# Tuning a nanobody against Candida albicans PDC2

The target is the HTH CENPB-type domain of the protein PDC2 from Candida albicans.

Target sequence: ELIRRRKRANPLLRRILTEWITQANWEGIPITTPIIQSTANAIWTRLPKEGQEGNGIFNQKWCSHFVKKLNINITG

Starting nanobody (VHH) sequence: QLQLVESGGGLVQAGGSMRLSCAASRNIEFYDMGWHRQAPGKQRELVAKIFLFITNYADSVKGRFTISRDNTKNTVYLQMNSLKVEDTAVYYCAAYDVLDGRRYWGQGTQVTVSS

This is the structural model for those sequences.
Amino acid sequence: ELIRRRKRANPLLRRILTEWITQANWEGIPITTPIIQSTANAIWTRLPKEGQEGNGIFNQKWCSHFVKKLNINITG
Amino acid sequence: QLQLVESGGGLVQAGGSMRLSCAASRNIEFYDMGWHRQAPGKQRELVAKIFLFITNYADSVKGRFTISRDNTKNTVYLQMNSLKVEDTAVYYCAAYDVLDGRRYWGQGTQVTVSS
């Protein structure tokens, strides 16, 4: 359906990053904001052109907001 | 649509090494790729998986097995060292498409570890 069809950029990146963070959390692998930032950029860079929106830069504020919506605590 | 073909299995002496390969019919970069095994009379179990930069191993193989991949060859590997008789099983390659939830299996390759 159209629940969130046009509100958020980079939907493919978001789905992949969500799954990645979820798996890391299940495995007890520590995730920090710098790791999330570099991983988001890596995913974005490797997506096909039609999956790439914006410039591929995901700053600390973006990452904190993204993780907060997942309701997952980042461990350092 | 995704086809997986395992190779590299066979007979090996305990303490030996073996490398399994899984060739995929298309790019696997954003698939959660894994190796599972099934010994006679037992349930199929996860051995190792790799998704992007995260790897996970069953406790029984940690330190002995290494999963890796080469995206330019659409291939996943399982390097098995210090093999034990208990590692004897049919090894299956599996792929999970994290975008649509579909799962794919290879045909399996037999690994037999002798005395």
């Amino acid at each position: 359906e159209l629940i969130r069809r046009r509100k958020r950029a980079n939907p493919l990146l978001r789905r992949i990053l969500t799954e990645w963070i979820t798996q890391a959390n299940w495995e007890g692998i520590p995730i920090t904001t710098p790791i999330i930032q570099s991983t988001a950029n890596a995913i974005w860079t490797r997506l096909p052109k039609e999956g790439q929106e914006g410039n591929g830069i995901f700053n600390q504020k973006w990452c904190s907001h993204f993780v907060k919506k997942l309701n997952i605590n980042i461990t350092g | 649509q995704l086809q997986l073909v395992e190779s590299g299995g066979g007979l090996v002496q305990a303490g030996g090494s073996m490398r399994l390969s899984c060739a995929a019919s298309r790019n696997i970069e954003f698939y959660d790729m894994g190796w599972h095994r099934q010994a006679p009379g037992k349930q199929r179990e996860l051995v190792a998986k790799i998704f992007l930069f995260i790897t996970n191993y069953a406790d029984s193989v940690k330190g002995r097995f290494t999963i890796s991949r080469d995206n330019t060859k659409n291939t996943v590997y399982l390097q098995m060292n210090s093999l034990k008789v208990e590692d004897t099983a049919v090894y299956y390659c599996a792929a999970y498409d994290v975008l649509d939830g579909r799962r794919y299996w290879g045909q399996g390759t037999q690994v037999t570890v002798s005395s």

The site is mostly helical and mixes hydrophobic target residues, including I16, W20 and I43, with polar ones, including E19, Q23, E27 and R46. Target I29 and P30 lie in an adjoining loop. Numbering is sequential along each chain and follows no antibody scheme. All structures and changes in binding described here are computed, not measured.

Each candidate mutates the parent sequence, meaning the best design so far, and is compared with it.

## N56Y

For binding to the target, is N56Y predicted to be an upgrade or a downgrade?

Result: A large predicted downgrade. In the binder's CDR2, N56 hydrogen-bonds to target E27 and rests against it. With tyrosine, no reliable binding pose emerges. The bulky ring may not fit in these surroundings, but there are no dependable contacts to confirm that. The mutation is dropped.

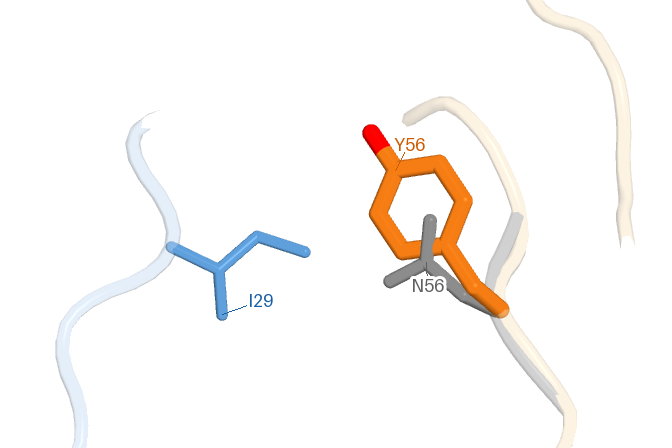
N56Y near target I29, with the old binder overlaid on the new pose, the old side chain gray, the new one orange and target residues blue. Throughout, dashed lines are the polar contacts of just the one model drawn; the text follows the consensus of the predictions, so the two can differ.

## I54V and N56Y

Are I54V and N56Y together expected to increase affinity for the target?

Result: Yes, an increase is expected, and this becomes the parent sequence. In CDR2, I54 touches target W20, A24 and I29, whereas the smaller V54 keeps only W20. Binder Y56 leaves target E27 to lie against I29 and P30. Since tyrosine alone fares badly, valine plausibly makes room for it.

The pose also shifts. Binder K49 gains a salt bridge to target E27, and framework L46 meets target I29. Binder D32 trades its hydrogen bond with target Q23 for contact with W20, while binder F51 leaves target E19 and Q23.

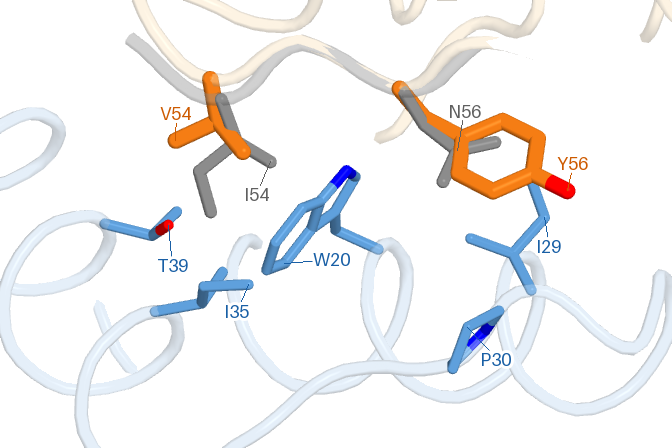
I54V and N56Y with target W20, I29, P30, I35 and T39, the old binder overlaid on the new pose.

## F51M and Y56V

Quick question: do F51M and Y56V improve predicted binding?

Result: No, predicted binding is far worse. Binder F51 in CDR2 nestles among target I16, W20, T39 and I43, while binder Y56 covers target I29 and P30. Removing both aromatic rings leaves no trustworthy pose, and their effects cannot be separated. The parent sequence stays.

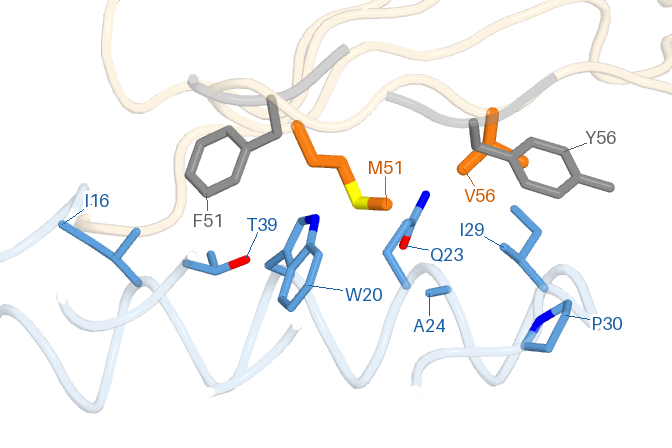
F51M and Y56V among target I16, W20, I29, P30 and T39.

## Y56N and V98A

Might the Y56N and V98A variant be expected to bind more poorly?

Result: Yes, much poorer binding is expected. In the parent sequence, Y56 touches target I29 and P30, and V98 in CDR3 touches target I16 and W20. The candidate shrinks both side chains and has no dependable pose. This comparison cannot assign the loss to either mutation, and the pair is discarded.

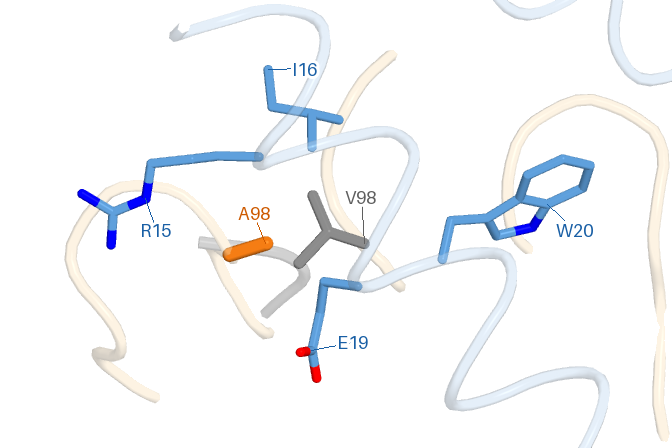
V98A beside target R15, I16, E19 and W20.

## Y96R

Is Y96R a predicted upgrade or downgrade for binding?

Result: A slight predicted downgrade, so Y96 stays. This CDR3 tyrosine hydrogen-bonds to target E19 and lies against E19 and Q23. Arginine forms a salt bridge with E19 and a hydrogen bond with Q23. Elsewhere, binder V54 gains target I35, but binder F30 and F51 lose target I16, and binder R69 approaches the like-charged target R46. Those costs may outweigh the new charge pair.

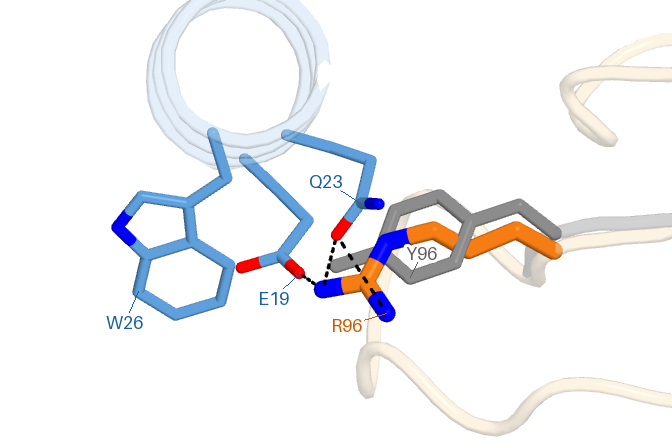
Y96R with target E19, Q23 and W26.

## K49V and V98R

Are K49V and V98R expected to increase affinity?

Result: No; a large decrease is expected, and neither is kept. Binder K49 in CDR2 pairs with target E27 and touches I29, while binder V98 sits against target I16 and W20. No convincing pose remains. Losing a salt bridge could hurt, as could bringing a long, charged side chain to a hydrophobic patch.

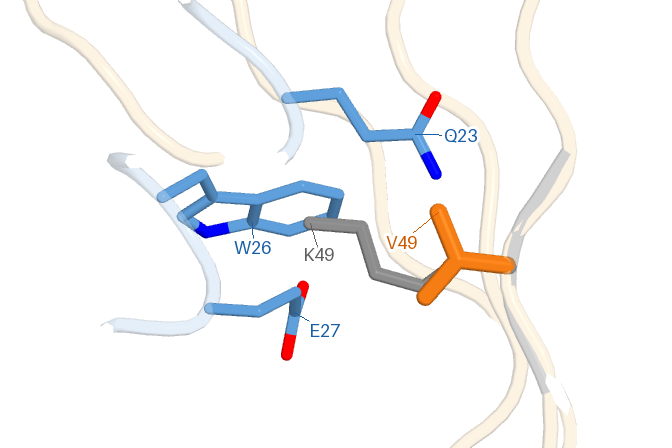
K49V near target Q23, W26 and E27, the old binder overlaid on the new pose.

## L99I

Quick question: does L99I make the modelled binding better?

Result: No, modelled binding stays about the same. Either residue at this CDR3 position touches target I16 and makes a backbone hydrogen bond to target R15. A backbone bond and a similarly sized hydrophobic group probably tolerate the different branching. The parent sequence keeps L99.

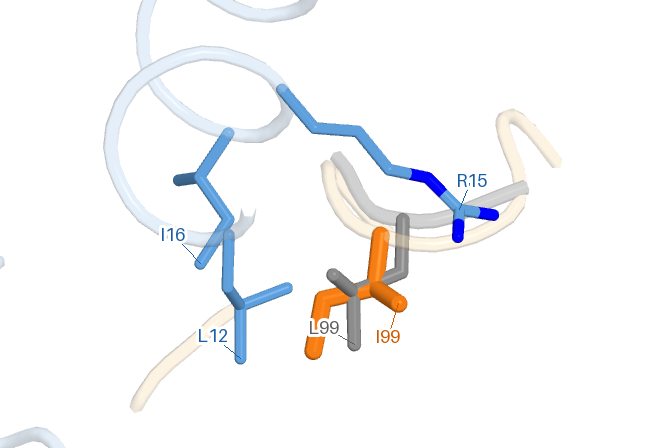
L99I beside target L12, R15 and I16.

## F51H

Might F51H be expected to weaken binding?

Result: Yes, far poorer binding is expected. Binder F51 contacts target I16, W20, T39 and I43, but the histidine variant cannot be placed reliably. Histidine is smaller and more polar, so this single mutation suggests that the patch needs hydrophobic bulk and that a ring alone is not enough. F51 stays.

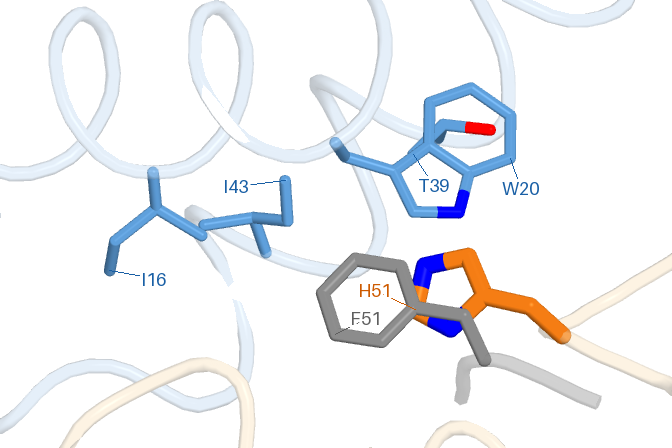
F51H among target I16, W20, T39 and I43.

## V54I and Y56T

For predicted binding, are V54I and Y56T an upgrade or a downgrade?

Result: Neither; the prediction is a sideways move. Binder I54 reaches beyond target W20 to Q23, A24 and I29, while binder T56 gives up target I29 and P30 for a hydrogen bond to E27. As the pose shifts, binder D32 and K49 gain hydrogen bonds to target Q23. However, K49 loses its salt bridge, binder L46 leaves target I29, and D32 leaves target W20 and nears the like-charged E19. Gains and losses appear to cancel, and the parent sequence stays.

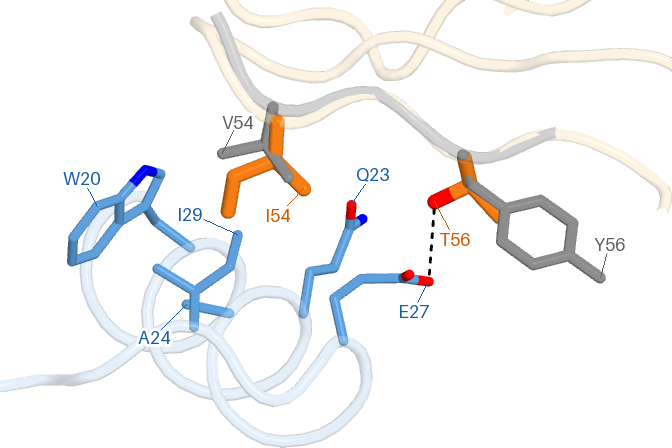
V54I and Y56T with target W20, Q23, A24, E27 and I29, the old binder overlaid on the new pose.

## F51T and L52M

Are F51T and L52M expected to raise affinity?

Result: No; a large decrease is expected, and both are dropped. Beside binder F51 and its hydrophobic patch, L52 in CDR2 contacts target A42, I43 and R46. The candidate has no reliable pose. A small, polar threonine probably replaces phenylalanine poorly, although methionine may also contribute.

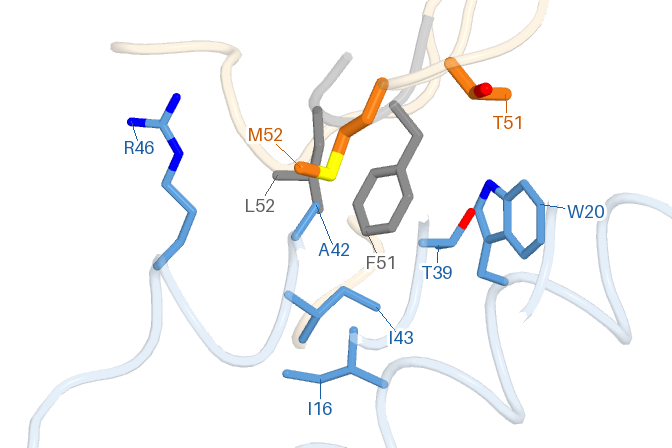
F51T and L52M with target I16, W20, T39, A42, I43 and R46.

## F51V and F53N

Quick question: are F51V and F53N predicted to improve binding?

Result: No, the candidate is predicted to bind far worse, with no credible pose. Binder F53 in CDR2 only grazes target A42 and R46, whereas F51 is well surrounded. The likelier cause is therefore that valine is too small at position 51, though the pair does not prove it. Neither is kept.

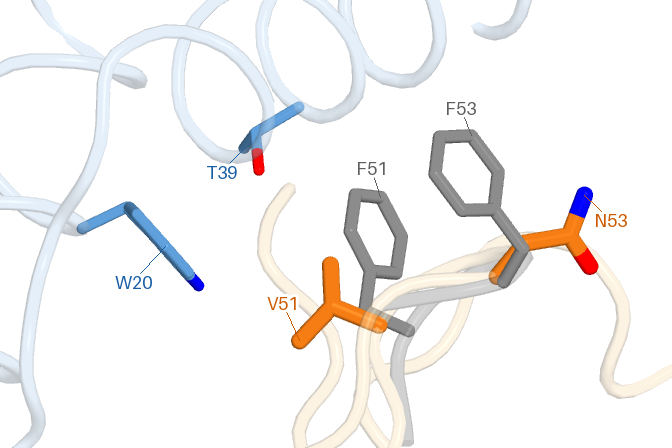
F51V and F53N near target W20 and T39, the old binder overlaid on the new pose.

## V98A

Might V98A alone be expected to make binding poorer?

Result: No; it is predicted to bind better and joins the parent sequence. Binder A98 keeps valine's contact with target I16 but releases W20, and binder V54 gains target I35. The smaller side chain may let the surfaces settle together. This also points to Y56N as the likely problem in the earlier Y56N and V98A pair.

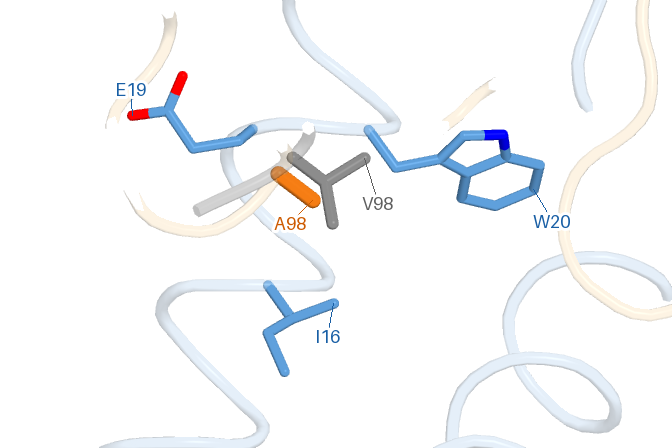
V98A beside target I16, E19 and W20.

## Y56T and A98V

Are Y56T and A98V a predicted upgrade or downgrade for binding?

Result: A large predicted downgrade, so neither is kept. Binder T56 swaps target I29 for a hydrogen bond to E27, and binder V98 meets target E19 instead of I16. In the shifted pose, binder K49 loses its salt bridge, binder L46 loses target I29, and binder D32 nears the like-charged target E19 while bonding to Q23. The earlier threonine candidate shifts similarly but carries I54, whose wider contacts may compensate. It also faces a parent sequence without A98.

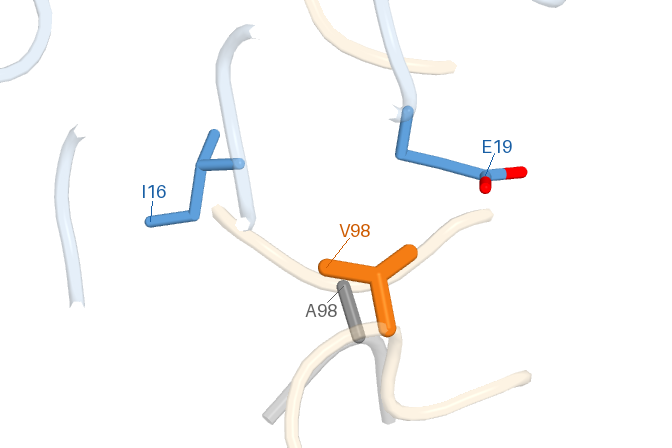
A98V near target I16 and E19, the old binder overlaid on the new pose.

## Y56V and Y96T

Are Y56V and Y96T expected to increase affinity?

Result: No; a large decrease is expected. Binder Y56 rests on target I29, and binder Y96 engages target E19 and Q23. The shorter replacements may not reach these partners, but without a dependable pose the cause is uncertain. Both tyrosines stay.

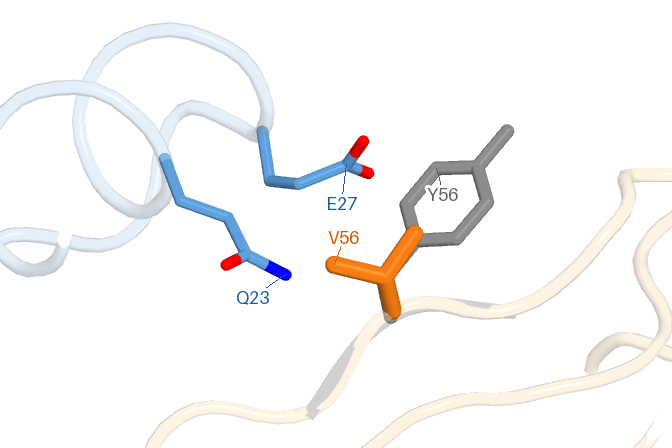
Y56V near target Q23 and E27, the old binder overlaid on the new pose.

## F51H and Y96N

Quick question: do F51H and Y96N improve computed binding?

Result: No, computed binding is far worse, and no reliable pose emerges. The candidate replaces the binder rings facing target W20, T39 and I43 on one side and E19 and Q23 on the other. F51H is already damaging alone, so little can be learned about Y96N. Both are dropped.

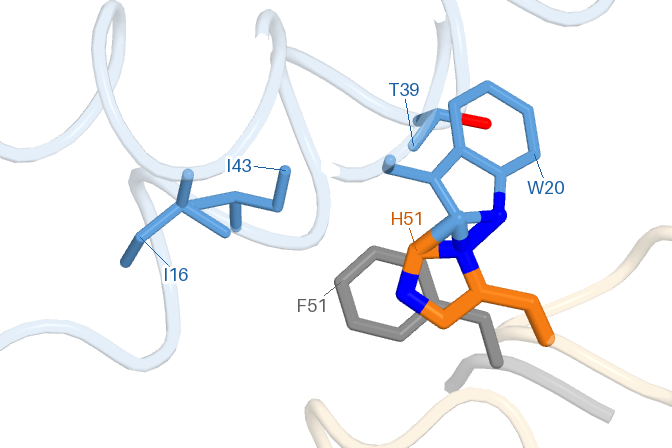
F51H with target I16, W20, T39 and I43.

## F53E and L99I

Might the F53E and L99I variant be expected to bind more poorly?

Result: No; better binding is predicted, and both mutations are kept. Binder F53 has no steady target contact, whereas E53 forms a salt bridge with target R46. Binder I99 retains target I16 but loses L12 and the backbone bond to R15. Elsewhere, binder Y96 gains a hydrogen bond to target Q23, and binder D32 leaves target W20. Because L99I alone is about neutral in an earlier parent sequence, the salt bridge is a plausible explanation, though F53E is never tested alone.

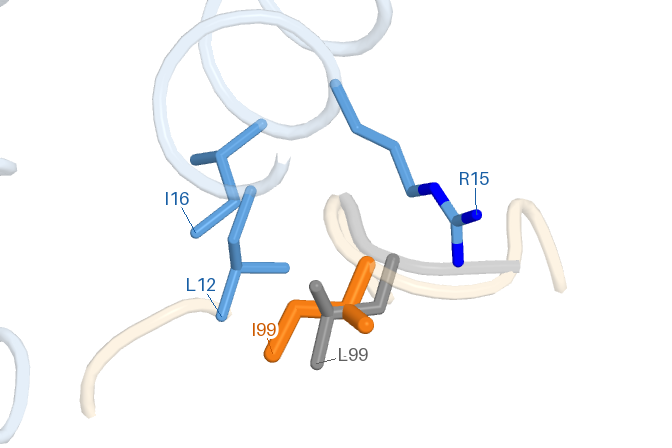
L99I with target L12, R15 and I16.

## What this target wants from a binder

The best design carries F53E, I54V, N56Y, V98A and L99I. It is predicted to bind far better than the starting nanobody, and its interface is modelled with confidence.

Final sequence: QLQLVESGGGLVQAGGSMRLSCAASRNIEFYDMGWHRQAPGKQRELVAKIFLEVTYYADSVKGRFTISRDNTKNTVYLQMNSLKVEDTAVYYCAAYDAIDGRRYWGQGTQVTVSS

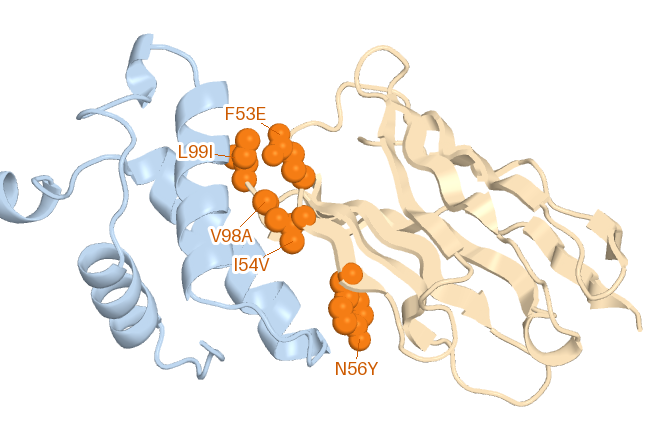
The whole final complex, with the target pale blue, the binder pale orange and side chains that differ from the start as orange spheres.

The predictions favor a hydrophobic centre, with binder F51 against target W20, T39 and I43, and binder F30 and L52 also covering target I43 and R46. They favor a small alanine at binder position 98, beside target I16, and accept leucine or isoleucine at 99. Binder positions 54 and 56 appear coupled: valine with tyrosine does well, and isoleucine with threonine does about as well where directly compared.

Around this centre, the predictions favor complementary polar groups. Binder E29 and E53 pair with target R46, binder K49 and R103 pair with target E27, and binder Y96 hydrogen-bonds to target E19 and Q23.

The predictions argue against replacing binder F51, since every candidate that does so fares far worse. They also disfavor combining I54 with Y56, shrinking Y56 while V54 remains and, more tentatively, bringing like charges together across the interface.